The site considered here, on dTMP kinase from Leptospira, poses a mixed chemical problem: a largely nonpolar strand lies among helices and loops that combine aliphatic and charged side chains. A binder has to cover the nonpolar surface without leaving charges or backbone polar groups buried and unpaired.

Target sequence: MKIEKPIFVVFEGIDGSGKSTLCKSLTEKLTERGIPSVNFTEPTNFETGKYLRKFLRGEIDLERKEQIDAFLNDREESLRQNILPSLESGKNVLLDRYMYSTAAYQSGDDLLPETIIEKI

Starting binder, a 121-residue nanobody: EVQLQASGGGLVRPGGSLRLSCAASGFTIGNYVMMWVRQAPGKGLEWVSAIIGYYDIESYADSVKGRFTISRDNAKNTLYLQMNSLKPEDTAVYYCAKIAYVRLLYSKTYWGQGTQVTVSS

Here is the predicted structure of the unmutated complex.
């Protein structure tokens, strides 16, 4: 089955495993009802996500600007490899997104690719 | 403007019940993912339950499965959480939230004022 107007839901802003569990559970329930859906996690498992995880684990130190760039680079890969292909194929996307609290996120509302927003 | 107001908290003994309400304005709850989250003293936010209004699909954290029920009344634009068999571990400020799908690089979750639930002997 292919959904004409799939939804994109981002789960962000909570600590611990509860967020991941709910995101996966909702995806499973959608799939059980025959509604095409996938879930993804950010940071991703791509090279950008592996790099970001090194920072989050304290294995490398990054300046604030480099931290912002690392998060944005991984989100670009998430969009390109995971989110957009899935939405374009008619699947709902439920995303478990790690919240990195910085002024950049609060002031960076205009960083989104506009063509992606228009498709949804 | 989007506004969410959680209410119905209070003091209850273990094993008791409470029903929380979340009145929403500025949007139609049936078109969005709505959530209940809680914050116990000294802890971070914990997801309790969510409902995908478009599909009417619900999910619960393992810690509340079988005890809590999320529901909505679209005519009143109100989200509910029925909490049964309450335990001291359920003591927290409870918030309702709307997941905003706005921007792929940046998302914003709207939170209402919380309501205190205290479960104590």
């Amino acid at each position: 089955m292919k959904i004409e107007k799939p939804i994109f839901v981002v789960f962000e802003g909570i600590d611990g495993s509860g967020k991941s569990t709910l995101c996966k559970s909702l995806t499973e329930k959608l799939t059980e009802r025959g509604i095409p859906s996938v879930n993804f996690t950010e940071p991703t498992n791509f090279e950008t996500g592996k790099y970001l995880r090194k920072f989050l684990r304290g294995e490398i130190d990054l300046e604030r600007k480099e931290q912002i760039d690392a998060f944005l680079n991984d989100r670009e890969e998430s969009l390109r490899q995971n989110i957009l292909p899935s939405l374009e194929s008619g699947k709902n996307v439920l995303l478990d997104r790690y919240m990195y609290s910085t002024a950049a996120y609060q002031s960076g509302d205009d960083l989104l690719p506009e063509t992606i927003i228009e498709k949804i | 403007e989007v506004q969410l107001q959680a209410s119905g908290g209070g003091l209850v003994r273990p094993g008791g019940s409470l029903r929380l309400s979340c009145a929403a304005s500025g949007f139609t709850i049936g078109n969005y993912v709505m959530m209940w989250v809680r914050q116990a003293p000294g802890k971070g936010l914990e997801w309790v339950s969510a409902i995908i209004g478009y599909y009417d699909i619900e999910s619960y954290a393992d810690s509340v499965k079988g005890r809590f029920t999320i529901s909505r009344d679209n005519a009143k634009n109100t989200l509910y959480l029925q909490m049964n068999s309450l335990k001291p571990e359920d003591t927290a400020v409870y918030y309702c939230a709307k997941i905003a799908y706005v921007r792929l690089l940046y998302s914003k979750t709207y939170w209402g004022q919380g309501t205190q639930v205290t479960v104590s002997s």

All structures and effects on binding are a prediction model's estimates, presumably reasonable but not measured. Numbering is sequential along each chain and follows no antibody scheme.

The starting design is the first lead. Its CDR2 lies against the target helix bearing L26, K29, L30 and R33, its framework residues L45 and W47 meet the region around target I14 and D15, and its CDR3 reaches the target strand from F8 to F11.

In mutant 1, E58->D is expected to leave the stability of the complex about unchanged. In CDR2, E58 only grazes target L26 and K29, whereas D58 forms a salt bridge and a backbone hydrogen bond with K29. Competition from water may limit the value of this pairing, and the replacement is not kept.

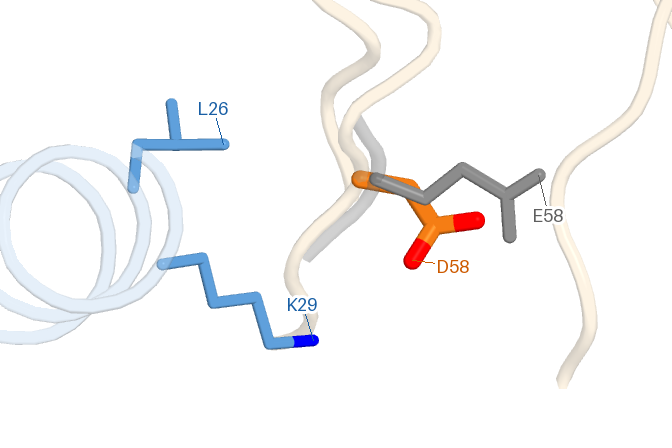
E58->D beside target L26 and K29, with the old side chain gray, the new one orange and target residues blue. Only one of the repeated predictions is pictured each time, with dashes for its possible hydrogen bonds; the text goes by what most predictions agree on, which may be fewer bonds.

Mutant 2 makes the replacement Y101->N, and the predicted outcome for binding is no appreciable change. The CDR3 tyrosine merely brushes target F8, and asparagine brushes F8 and V9, suggesting that the ring contributes little. Binder L45 loses its backbone hydrogen bond with target D15. The current lead stays.

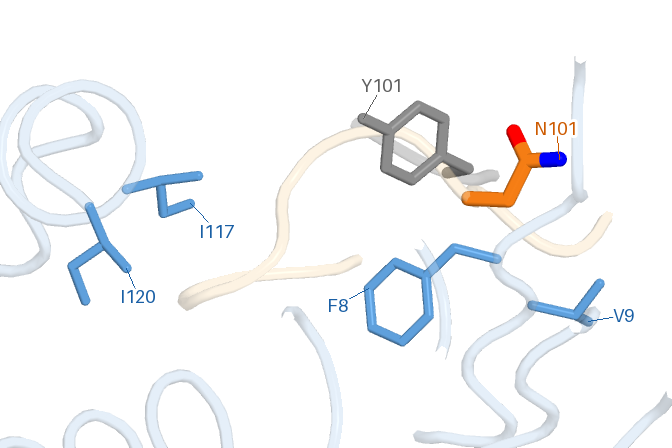
Y101->N with target F8, V9, I117 and I120.

Mutant 3, L104->D, is built from the current lead and is modelled as neither stronger nor weaker. In CDR3, L104 rests against target F8 and L79 and makes a backbone hydrogen bond to target R97, while aspartate holds no lasting contact. A new contact between binder Y101 and target I7 may partly compensate. The replacement is set aside.

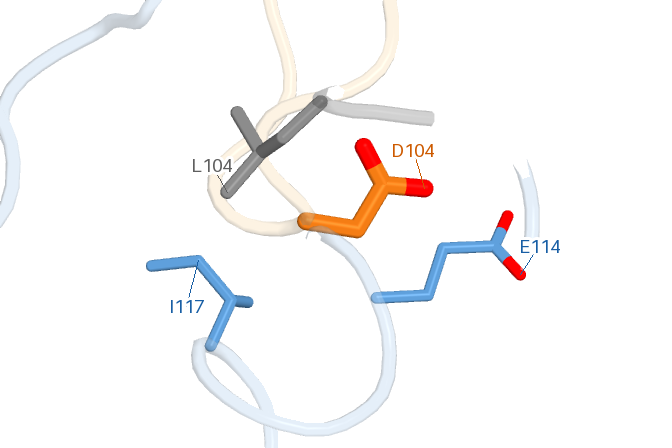
L104->D near target E114 and I117, with the old binder superposed on the new pose.

Mutant 4, L104->G, is compared with the current lead, and its predicted binding is judged equivalent. Glycine only skims target I117, and binder Y101 again settles against target I7. The leucine's contacts thus appear dispensable, and the starting design remains the lead.

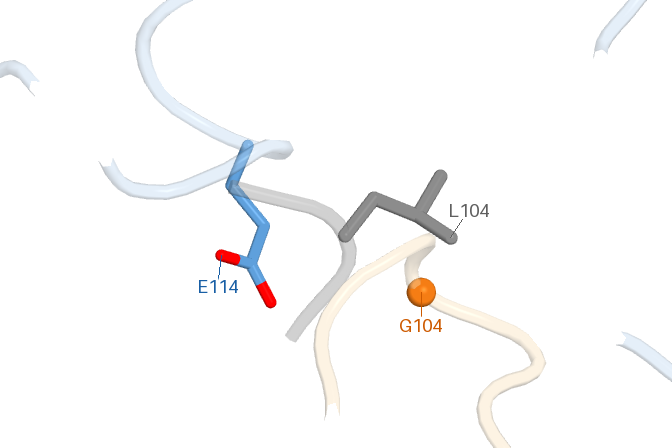
L104->G near target E114, with the old binder superposed on the new pose.

Mutant 5 combines I99->V, Y101->N, V102->L and L104->D, and the computed verdict is stabilizing for binding. V99 keeps the contacts with target V9 and F11, while N101 and D104 hardly engage. Where V102 had no stable partner, L102 lies against target F8 and I116 and pairs its backbone with that of F8. Binder A100 likewise pairs with target V10, although Y55 and L105 give up some packing. Strand-like pairing along CDR3 plausibly explains the gain, but no single replacement can be credited. All four are carried forward.

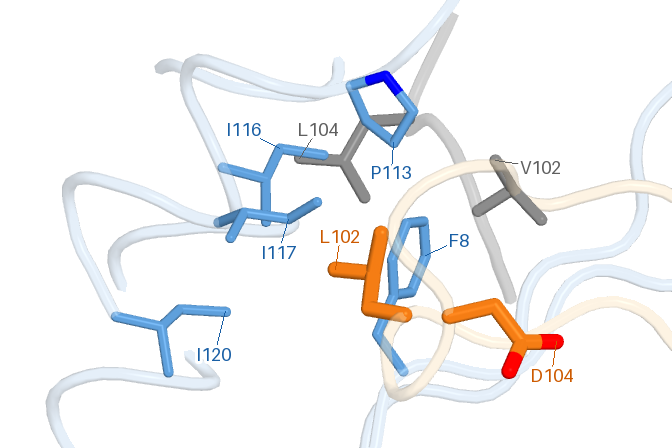
V102->L and L104->D with target F8, P113, I116, I117 and I120, the old binder superposed on the new pose.

In mutant 6, I57->V is expected to make little difference to the complex. The shorter CDR2 side chain still meets target K29 and R33 but no longer reaches L30. Losing one carbon seems tolerable here, and the current lead is unchanged.

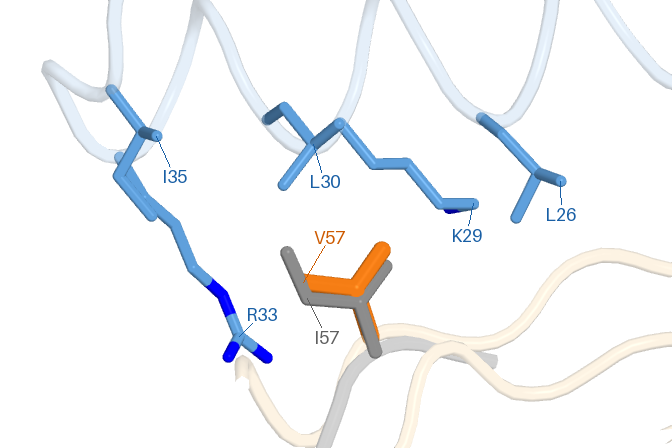
I57->V with target L26, K29, L30, R33 and I35.

Mutant 7 introduces D104->I, and the predicted outcome is a decline in binding. Aspartate grazes target I117, whereas isoleucine finds no steady partner, and binder L102 loses its contact with target I116. The cost may therefore be indirect, through a shift in the loop. D104 is retained.

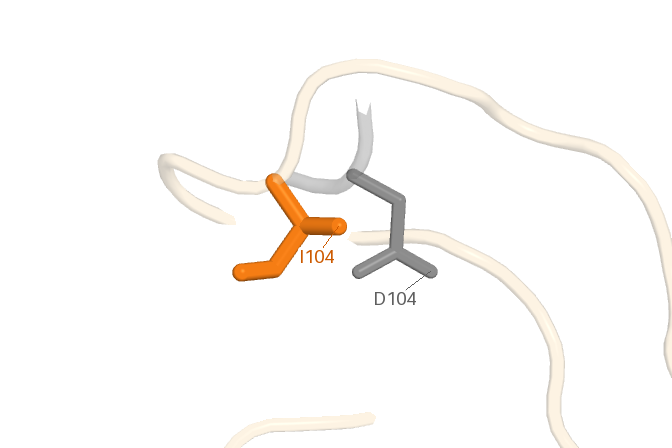
D104->I, with no target residue near enough to be drawn.

Mutant 8, V99->W, is modelled as a far weaker binder than the current lead. Valine fits against target V9 and F11, but with tryptophan the binder cannot be placed reliably. Since both isoleucine and valine are accommodated, the indole ring is probably too large for this space. The mutant is dropped.

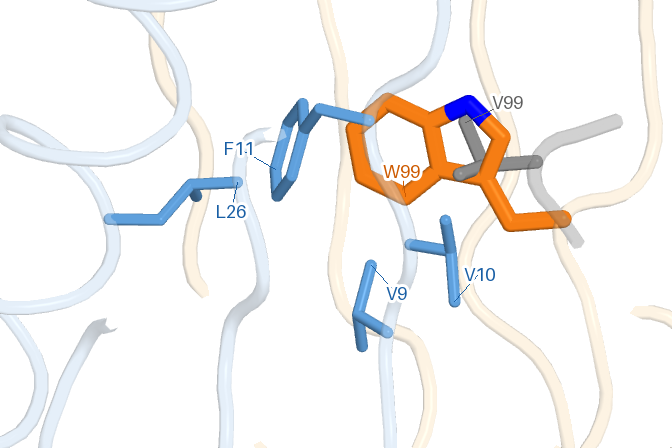
V99->W with target V9, V10, F11 and L26.

Mutant 9 carries M35->K, Y55->R, A100->V and Y106->G, and its predicted binding is judged far worse. No dependable arrangement of the complex emerges. In the current lead, M35 covers target I14, Y55 covers target L30 and I35, A100 pairs with the backbone of target V10, and Y106 brushes target D110. Placing charges against nonpolar surface, or crowding the paired strand, could each do harm, but the effects cannot be separated. None of the four is kept.

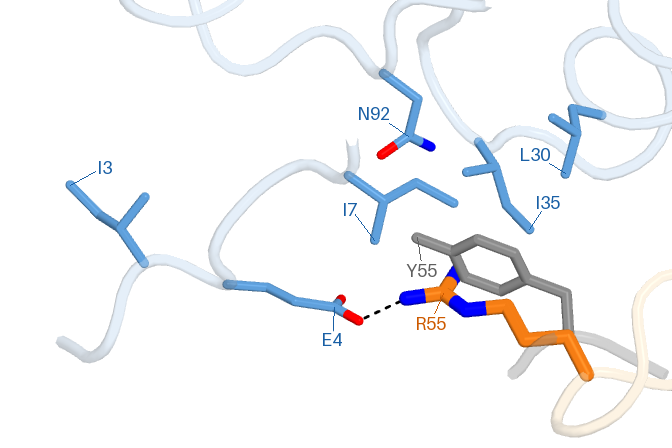
Y55->R with target I3, E4, I7, L30, I35 and N92.

For mutant 10, I57->Y, the computed verdict is strongly destabilizing. Isoleucine nestles among target K29, L30 and R33, whereas the tyrosine mutant yields no trustworthy binding geometry. Given the tolerance for valine, this helical surface seems to suit a compact aliphatic group and to lack room for a phenol ring. I57 stays.

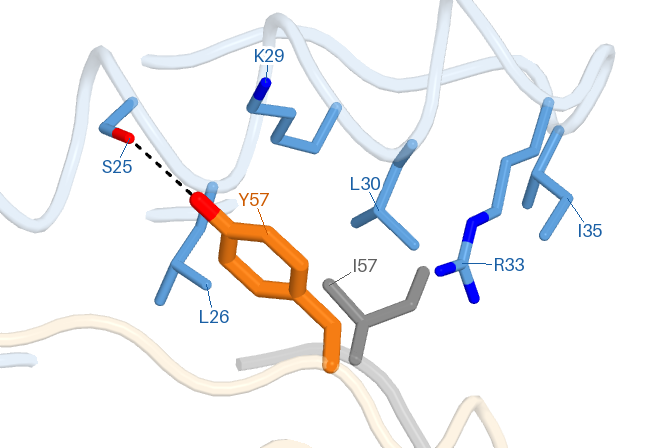
I57->Y with target S25, L26, K29, L30, R33 and I35.

In mutant 11, G30->S, I57->V, L102->V and K108->R together are expected to leave binding much as it is. Position 30 in CDR1 stays off the interface, and V57 keeps the helix contacts. V102 preserves both packing and backbone pairing with target F8, exchanging target I116 for L112 and I120. Previously unengaged, position 108 gains a salt bridge with target D110, yet the set brings no net benefit and is not adopted.

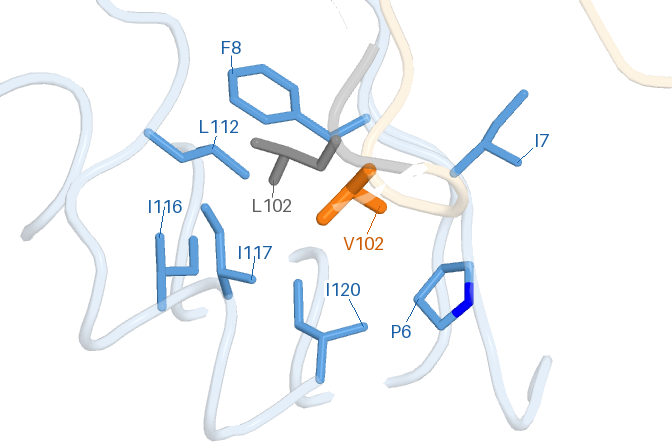
L102->V with target residues including F8, L112, I116 and I120.

Mutant 12 makes the replacement S107->D, and the predicted outcome is an improvement in binding. The CDR3 serine scarcely reaches target P113 and aspartate has no persistent contact, so direct interactions do not explain the result. Elsewhere, binder N101 gains a hydrogen bond to the backbone of target F8, and binder R103 leans on the same residue. Binder W47 trades target G18 for T21, and Y55 loses its hydrogen bond to target N92. The aspartate may favor a better-seated loop, and this mutant becomes the current lead.

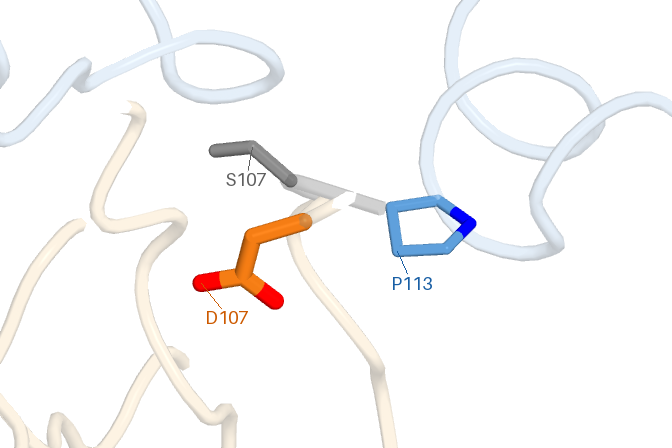
S107->D beside target P113.

Mutant 13, Y55->N, is built from this lead and is modelled as the weaker binder. Asparagine keeps the backbone hydrogen bond to target R33 but gives up the ring's contacts with target L30 and I35, and binder S59 slips off target K29. A small amide presumably covers this nonpolar patch poorly, and Y55 is retained.

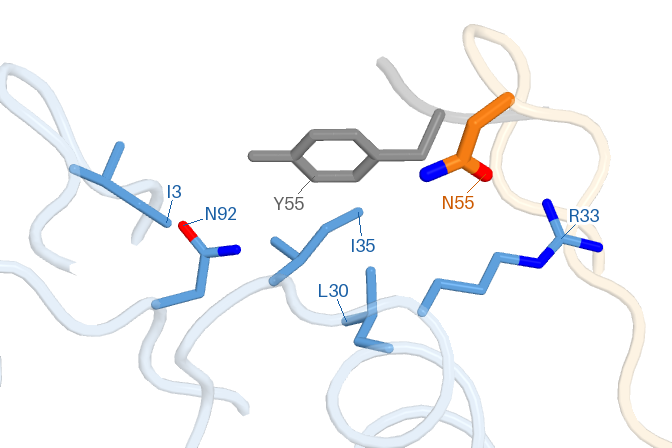
Y55->N with target I3, L30, R33, I35 and N92.

Mutant 14, T109->W, is compared with the current lead, and its predicted binding is judged worse. The CDR3 threonine just touches target V10, while tryptophan bonds to the V10 backbone and lies against target F11. However, binder A100 loses its own backbone bond to V10, and binder V33 and V37 lose target F11 and I14, respectively. The indole apparently displaces more than it supplies, and it is not kept.

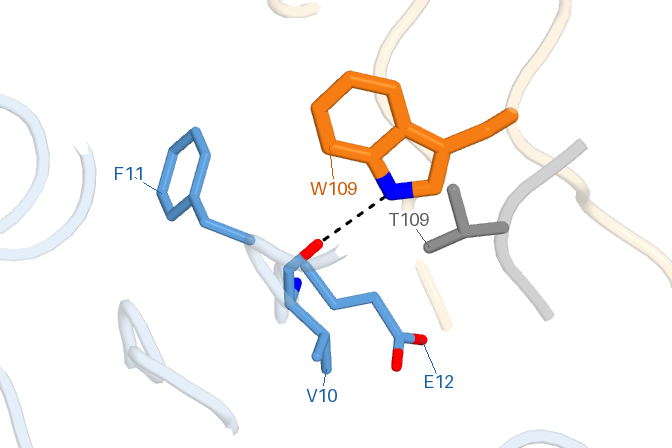
T109->W with target V10, F11 and E12.

Mutant 15 combines I57->V, N101->Y, D104->G and D107->S, and the computed verdict is destabilizing. V57 loses target L30, and Y101 exchanges the hydrogen bond to target F8 for packing against target I7 and V9. Positions 104 and 107 remain out of contact, while binder L102 loses target V10 and R103 loses its bond to the backbone of target P6. Undoing the favorable D107 may contribute, but this mutant does not isolate it. The current lead stands.

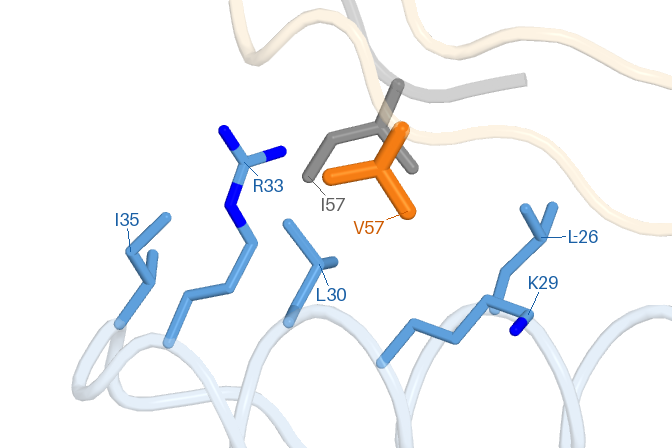
I57->V with target L26, K29, L30, R33 and I35.

In mutant 16, E58->D is expected to leave the current lead's binding about the same. A glancing contact with target K29 becomes a backbone hydrogen bond, this time without a salt bridge. Binder Y55 regains its bond to target N92 as S59 loses its packing against target K29, perhaps an even trade. E58 stays.

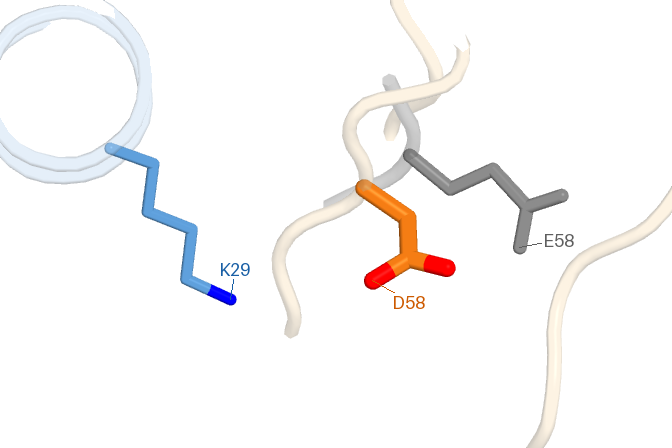
E58->D beside target K29.

Mutant 17 introduces L105->K, and the predicted outcome is an improvement in binding. In the current lead, this CDR3 leucine has no regular partner. Lysine lies along target L112 and I117, donates a hydrogen bond to the L112 backbone and forms a salt bridge with target E114. Its methylene chain and terminal charge seem well matched to a nonpolar patch with an acidic rim. Binder R103 also moves from target F8 to K5 and the backbone of I120. The replacement is carried forward.

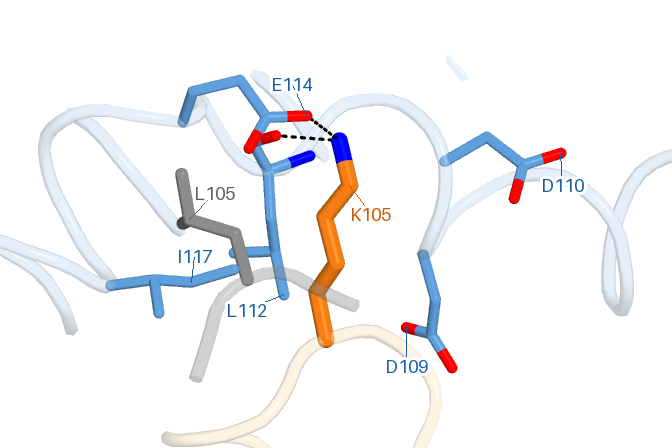
L105->K with target D109, D110, L112, E114 and I117.

Mutant 17 is the best design overall, carrying I99->V, Y101->N, V102->L, L104->D, L105->K and S107->D, all in CDR3. It is predicted to bind far better than the start, with moderate confidence in the modelled interface.

Final sequence: EVQLQASGGGLVRPGGSLRLSCAASGFTIGNYVMMWVRQAPGKGLEWVSAIIGYYDIESYADSVKGRFTISRDNAKNTLYLQMNSLKPEDTAVYYCAKVANLRDKYDKTYWGQGTQVTVSS

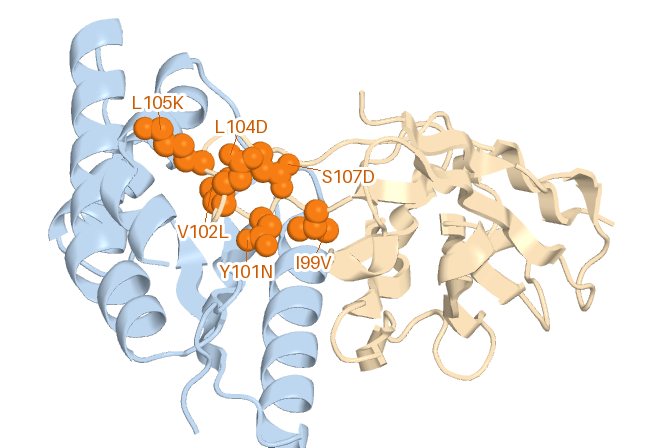
The final complex, with the target pale blue, the binder pale orange and side chains that differ from the start as orange spheres.

The predictions favor a binder whose CDR3 pairs with the target strand through the backbones of positions 100 and 102. That arrangement goes with a compact aliphatic residue at 99, leucine or possibly valine at 102, and N101 and R103 bonding to the target backbone. Lysine is favored at 105, facing target L112, E114 and I117. Aspartate is preferred to isoleucine at 104 and to serine at 107, although neither position holds the target directly. On the target helix, the models favor an aromatic ring at binder 55 and isoleucine or valine at 57, supported by I52 and S59, while binder M35, V37, L45 and W47 hold the region around target I14 and D15. They disfavor bulky aromatics at 57, 99 and 109, a small polar residue at 55 and, less certainly, positive charges at 35 and 55. Added polar contacts at 58 offer no predicted gain.